# Editing a minibinder against endoribonuclease YbeY

The target is endoribonuclease YbeY from Synechococcus sp.

Target sequence: MELDLALDREEGALQASEIGDLLDETVWLQQLEHWLQIVCGDESLDCPTLVRSAEELSLGLRFIDDATIADLNSTWRQKTGPTDVLSFAALDDAGDWMEGPSIELGDIVVSLETARRQAQEQGHSLQQELRWLVSHGLLHLLGWDHPDEKSLATMLALQERLLGDG

Starting binder: PMTLEEAIEQMEQGNFYLRPSDFPELFLYFKEAFYLAERRRLERRPNDPSARKAYEHFRRRYLAALARYEAAEAAQ

Here is the predicted structure of the unmutated complex.
């Protein structure tokens, strides 16, 4: 299984000197492939069969500023500012529309400005915060959700496993 | 399927998550928004390989989402 990653960064989200190699496409490709191997390699997990058996997966990862996320949500958020991560899951019950070898997972969109503020507030590095947000978005793309305390605990335990393995 | 109000509540919690089957019009709306944003970015930087790659990625995703939406509408 291969991952076709499209990584992009909106200009002006943060100044380049604070980011360094944190947004390197090769680094994120290796990280996401590793996490997918963990999730798809464990038969006890509810990884979708379509994903587990795919020859290729595709995923968009984009880092943007708070204003752009707020604009994308403006129709549905009347009073509050941006969110830290937004996931556009392409998989659904009818996901068999993907006839070729490549299965679209969807897109993960992260607000760099929000991530930096949250990292500072929690005493984490920006790298740690970005890994948390992206792994969380990946699990959402794979169908994990947290509507209650049990499902949240299950998702967070899996996320902790991903983050602990590197 | 998720109601519109449930989707808004998830967005306010900061871990927004959409499935096409829950809100096909909203899903298509966001895919189009990203496609158009990347098209404008590429128009400002027509020779930037990174901008071209992102544009082509989000264009492909938008067209796939539109095709799924239209196929679902035709099947009703």
């Amino acid at each position: 299984m291969e991952l076709d990653l499209a990584l992009d960064r909106e200009e002006g989200a943060l100044q380049a000197s604070e980011i360094g190699d944190l947004l390197d496409e090769t680094v994120w490709l290796q990280q996401l492939e590793h996490w997918l191997q963990i999730v798809c390699g464990d038969e006890s997990l509810d990884c979708p069969t379509l994903v587990r058996s795919a020859e290729e997966l595709s995923l968009g990862l984009r880092f943007i500023d708070d204003a752009t996320i707020a604009d994308l949500n403006s129709t549905w958020r009347q009073k509050t500012g941006p969110t830290d991560v937004l996931s556009f899951a392409a998989l659904d019950d009818a996901g068999d529309w993907m006839e070729g070898p490549s299965i679209e997972l969807g897109d993960i969109v992260v607000s760099l400005e929000t991530a930096r503020r949250q990292a500072q507030e929690q005493g984490h590095s920006l790298q740690q915060e970005l890994r948390w947000l992206v792994s969380h978005g990946l699990l959402h793309l794979l169908g994990w959700d947290h509507p209650d305390e049990k499902s949240l605990a299950t998702m967070l335990a899996l996320q902790e496993r991903l983050l602990g393995d590197g | 399927p998720m109601t519109l109000e449930e989707a808004i509540e998830q967005m306010e919690q900061g871990n927004f998550y959409l499935r096409p089957s829950d809100f096909p019009e909203l899903f298509l709306y966001f895919k189009e928004a990203f496609y158009l944003a990347e098209r404008r970015r590429l128009e400002r930087r027509p020779n930037d390989p990174s901008a071209r790659k992102a544009y082509e990625h989000f264009r492909r995703r938008y067209l796939a989402a539109l095709a799924r939406y239209e196929a679902a509408e035709a099947a009703q």

Every structure and every effect on binding described here is a computational prediction, not a measurement.

## 1. Position 64

With asparagine in place of the binder's Ala64, predicted binding is essentially unchanged. The parent, our starting design, has no reliable placement on the target. The new amide in helix 3 only grazes the target's Glu104, and the edit is dropped.

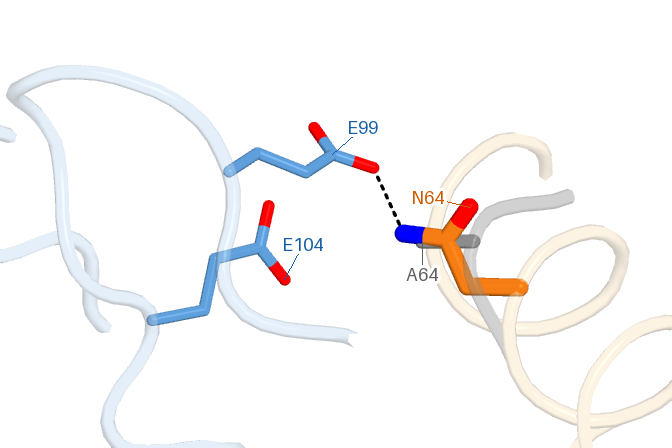
Asparagine in place of Ala64, with the old side chain gray, the new one orange and the target's Glu99 and Glu104 blue. The close-ups each come from a single predicted structure, whose polar contacts are dashed; the text follows the consensus of the predictions, so the two can differ.

## 2. Position 71

Arginine in place of Ala71 leaves the modelled interaction about where it was. This adds a long, positively charged side chain to binder helix 3, but neither version docks convincingly, so we keep the parent.

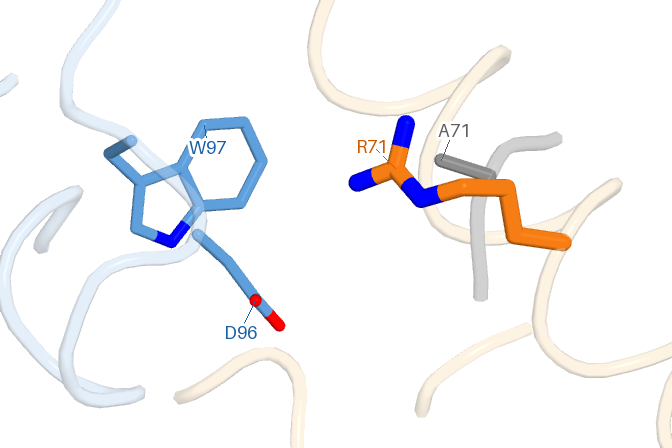
Arginine in place of Ala71, shown with the target's Asp96 and Trp97.

## 3. Position 54

Leucine in place of Ala54, also in helix 3, makes no appreciable difference to predicted binding. The binder gains hydrophobic surface yet still finds no definite seat, and alanine stays.

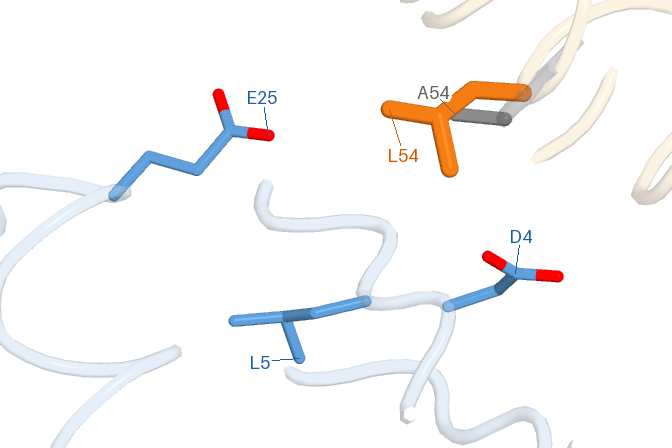
Leucine in place of Ala54, with the old binder laid onto the new pose and the target's Asp4, Leu5 and Glu25 drawn.

## 4. Positions 11, 27 and 34

This step puts aspartate in place of Met11 and tryptophan in place of both Phe27 and Phe34, and the modelled interaction holds level. A charge in a binder loop and larger rings on helix 2 leave the docking unresolved. None is retained.

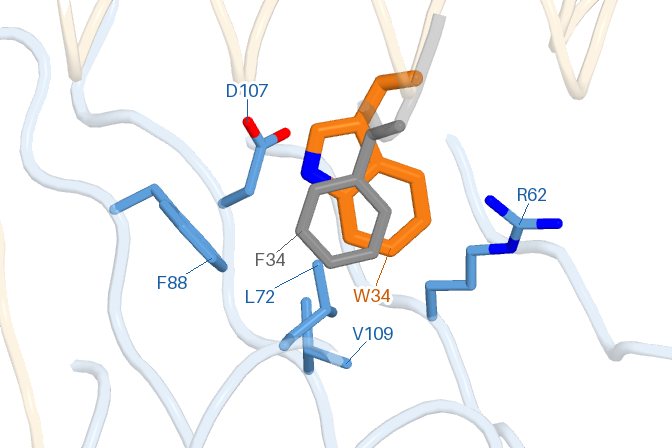
Tryptophan in place of Phe34, shown with the target's Arg62, Leu72, Phe88, Asp107 and Val109.

## 5. Position 53

Glutamine in place of Lys53 is predicted neither to improve nor to impair binding. Helix 3 loses a positive charge, but with the binder's position uncertain before and after, there are no contacts to compare. The parent stands.

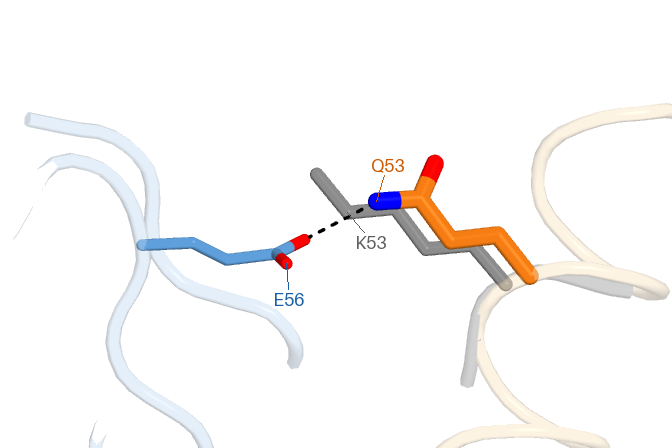
Glutamine in place of Lys53, with the old binder laid onto the new pose and the target's Glu56 drawn.

## 6. Positions 15, 38 and 61

Serine in place of Asn15, lysine in place of Glu38 and tyrosine in place of Arg61 together have little effect on predicted binding. They shorten a side chain on the binder's strand, reverse a charge on helix 2 and remove one from helix 3. No dependable complex emerges, and all are discarded.

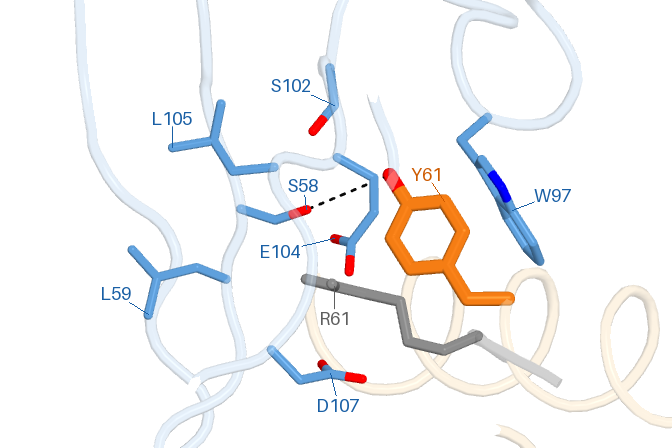
Tyrosine in place of Arg61, shown with target residues including Trp97, Glu104 and Asp107.

## 7. Position 27

With histidine in place of Phe27, the modelled interaction is much the same. A smaller, more polar ring on helix 2 leaves the binder as unsettled as before, so phenylalanine remains.

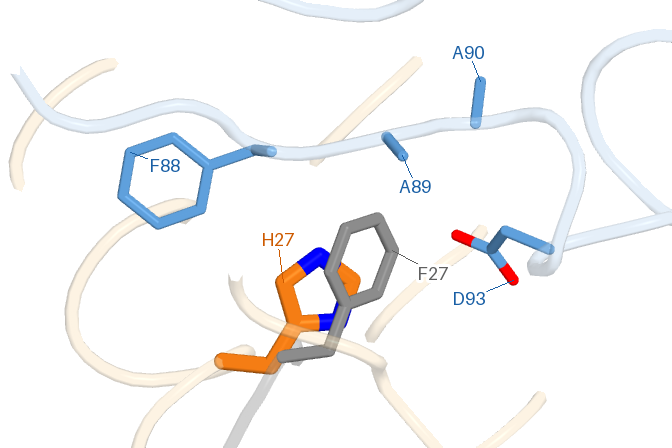
Histidine in place of Phe27, shown with the target's Phe88, Ala89, Ala90 and Asp93.

## 8. Position 29

Glutamate in place of Tyr29 makes the modelled interaction much stronger, and this variant becomes the parent. The binder now has a defined position, with its helix 2 against the target's Trp76 and Phe88.

Glu29 itself only brushes the target's Trp76, so its own contacts do not explain the gain. Possibly the tyrosine ring stood in the way of this arrangement or favored competing ones.

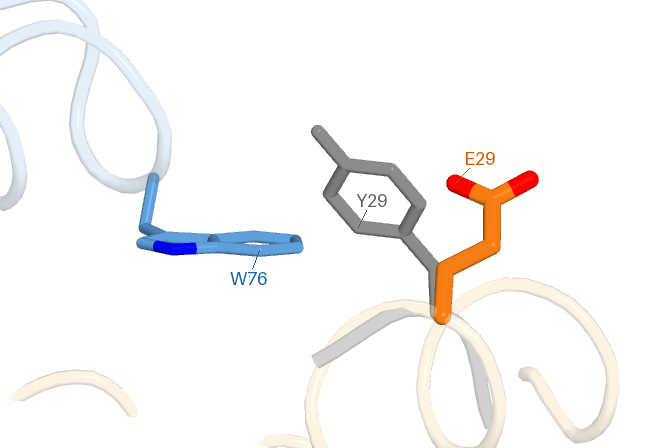
Glutamate in place of Tyr29, with the old binder laid onto the new pose and the target's Trp76 drawn.

## 9. Position 30

Aspartate in place of Phe30 is predicted to impair binding severely. In the parent, this helix 2 ring rests against the target's Trp76 and Phe88; with aspartate, the binder has no reliable placement. A short carboxylate is presumably a poor partner for those aromatic faces, and it would also lie near the target's acidic Asp107. We keep Phe30.

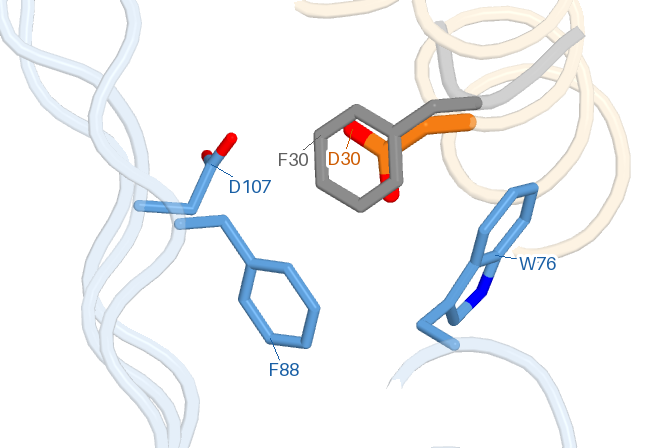
Aspartate in place of Phe30, with the variant laid onto the earlier design's pose and the target's Trp76, Phe88 and Asp107 drawn.

## 10. Positions 31, 41 and 61

With arginine in place of Lys31, tyrosine in place of Arg41 and glutamine in place of Arg61, the modelled interaction gets far weaker. In the parent, the binder's Lys31 and Arg61 form salt bridges with the target's Glu104 and Asp107, and Arg61 also hydrogen-bonds to the target's Gly106 backbone. Binder Arg41 pairs with the target's Asp8 and reaches the backbone of its Arg9.

The variant loses its defined docking and is set aside. Removing positive charge opposite an acidic surface is a plausible cause, though the loss cannot be assigned to any one edit.

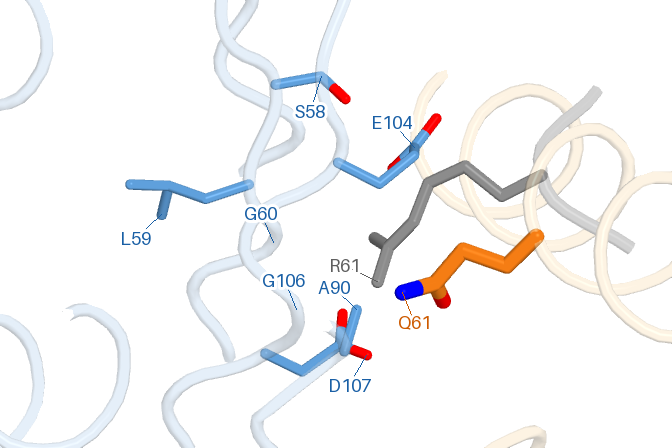
Glutamine in place of Arg61, shown with target residues including Glu104, Gly106 and Asp107.

## 11. Position 30

Tyrosine in place of Phe30 is predicted to improve binding, and it is carried forward. The ring still lies against the target's Trp76 and Phe88, and now also contacts and hydrogen-bonds to its Asp107. Tyrosine seems well suited to this boundary, offering a ring to the aromatic residues and a hydroxyl to the carboxylate.

The gain comes despite losses elsewhere: binder Phe16 leaves the target's Arg77, and binder Lys31 gives up its salt bridge to Asp107.

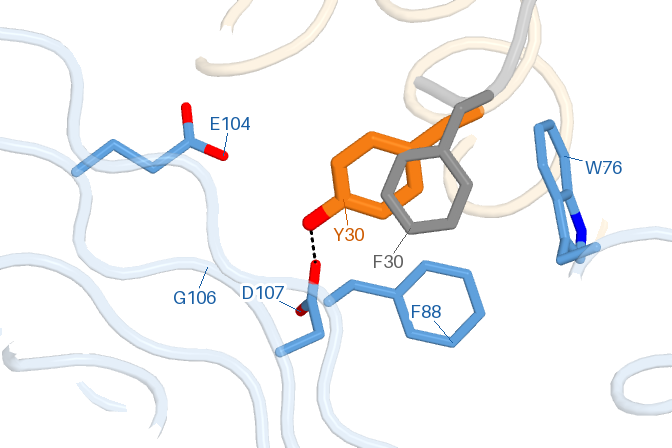
Tyrosine in place of Phe30, shown with target residues including Trp76, Phe88 and Asp107.

## 12. Positions 13, 16 and 19

Aspartate in place of Gln13, isoleucine in place of Phe16 and threonine in place of Arg19 make the modelled interaction stronger, and all enter the parent.

The binder's Gln13 only skimmed the target's Arg77. Asp13 hydrogen-bonds to that residue through its backbone, and also bonds to the target's His140 and His146. Binder Ile16 preserves the backbone pairing with the target's Ser87 and Ala89 and the contacts with Trp76 and Phe88, while adding Arg77 and Leu86. Its branched side chain is a natural fit for a strand. In the following loop, Thr19 keeps the contact with the target's Asp92 and adds Ala90.

Nearby, binder Asn15 gains a hydrogen bond to the target's His140, while binder Tyr17 loses its contacts with Ala89 and Leu91. No variant separates these edits, so the credit belongs to the set.

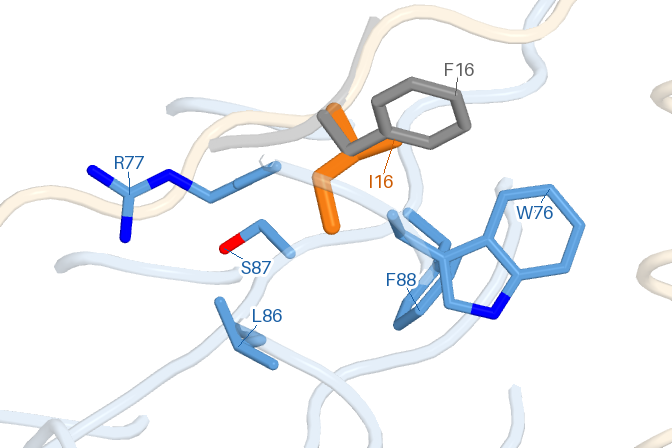
Isoleucine in place of Phe16, shown with the target's Trp76, Arg77, Leu86, Ser87 and Phe88.

## 13. Position 29

Phenylalanine in place of Glu29 weakens the modelled interaction sharply. Where glutamate hardly reached the target's Trp76, the ring presses against Leu72, Thr75 and Trp76, and the binder shifts. Its Asp13 loses the target's His146, and backbone pairing with the target's Ser87 passes from binder Gly14 to Leu18.

Both tyrosine and phenylalanine fare poorly here, which suggests that a ring at this position competes with the better arrangement, even when it makes more local contact. Glu29 stays.

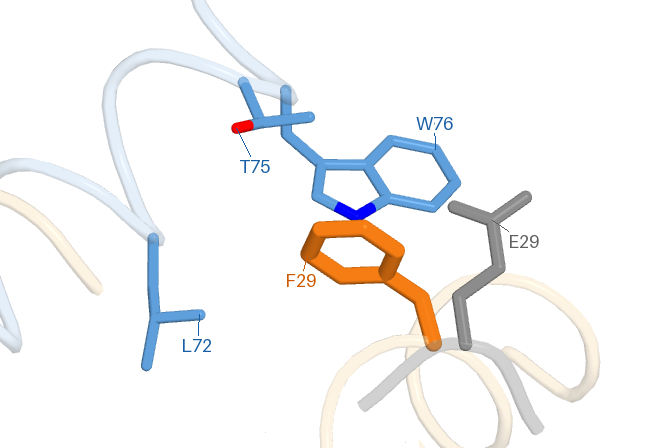
Phenylalanine in place of Glu29, with the old binder laid onto the new pose and the target's Leu72, Thr75 and Trp76 drawn.

## 14. Position 31

Predicted binding is greatly impaired by methionine in place of Lys31. In the current parent, this helix 2 lysine bridges to both Glu104 and Asp107 of the target. Methionine has similar reach but no charge, and settles against the target's Phe88 instead.

The binder moves, its Gly14 trading the target's Ser87 for Asp84 and Val85, and its Asp13 losing His146. The salt bridges probably help hold the strand in register, and we retain lysine.

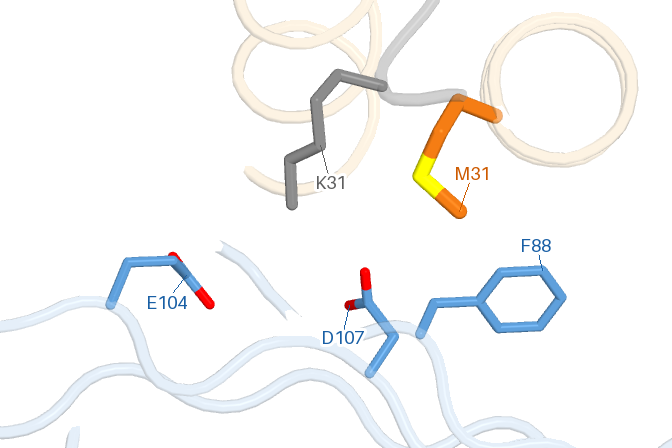
Methionine in place of Lys31, shown with the target's Phe88, Glu104 and Asp107.

## 15. Positions 29, 30 and 58

This step puts arginine in place of Glu29, lysine in place of Tyr30 and glutamate in place of Phe58, and the modelled interaction becomes much weaker. The binder no longer docks reliably, so the parent is kept.

Besides reversing the charge at position 29, the edits remove the ring that met the target's Trp76, Phe88 and Asp107, and the helix 3 ring that covered its Ala6. Losing Tyr30 is a likely contributor, given step 9, but is not tested alone.

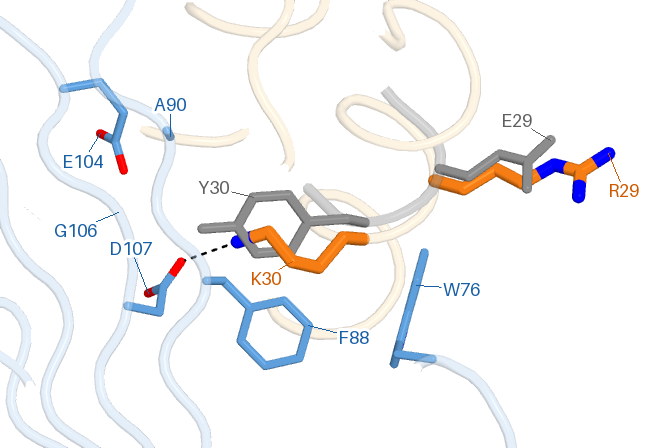
Lysine in place of Tyr30 and arginine in place of Glu29, shown with target residues including Trp76, Phe88 and Asp107.

## 16. Position 10

Arginine in place of Gln10 leaves predicted binding about the same. Neither side chain on binder helix 1 makes a lasting contact with the target, so the added charge apparently has little to act on. The edit is not kept.

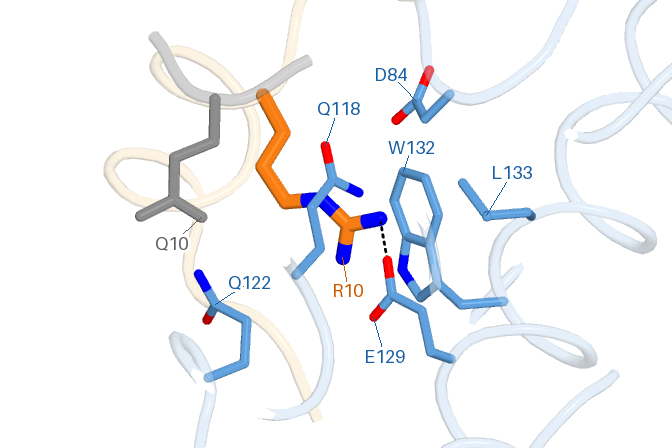
Arginine in place of Gln10, shown with target residues including Asp84, Glu129 and Trp132.

## The final design and what the target favors

The best design is the parent from step 12, carrying Asp13, Ile16, Thr19, Glu29 and Tyr30. It has a confidently modelled interface and is predicted to bind far better than the start.

Final binder: PMTLEEAIEQMEDGNIYLTPSDFPELFLEYKEAFYLAERRRLERRPNDPSARKAYEHFRRRYLAALARYEAAEAAQ

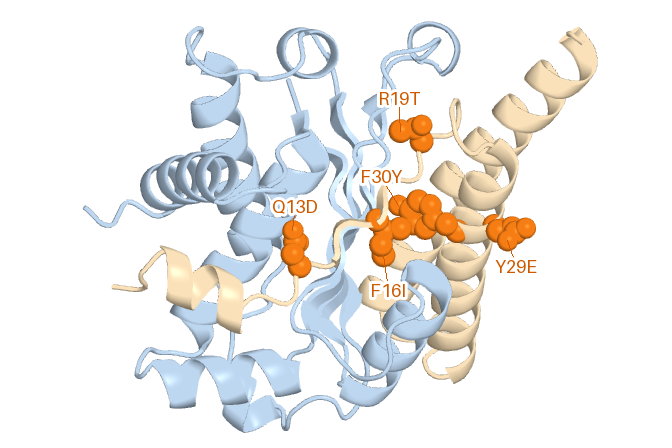
The whole final complex, with the target pale blue, the binder pale orange and the side chains that differ from the start as orange spheres.

The predictions favor a binder that pairs its backbone, through Gly14, Ile16 and Leu18, with the target's strand at Ser87 and Ala89. Beside that strand, the target's Trp76 and Phe88 call for hydrophobic side chains, supplied by binder Ile16, Tyr30 and Phe34. Position 30 does best with a ring that can also hydrogen-bond to the target's Asp107. Polar residues at binder positions 13 and 15 meet the target's histidines, though their individual value is untested.

Around this core, the models favor positive charge facing the target's acidic residues: binder Lys31 and Arg61 at Glu104 and Asp107, and Arg41 at Asp8. Of these, only Lys31 is tested alone. The choices to avoid, on these predictions, are a charged residue at binder position 30, an uncharged hydrophobic one at 31, and an aromatic ring at 29, where glutamate does best while making almost no contact.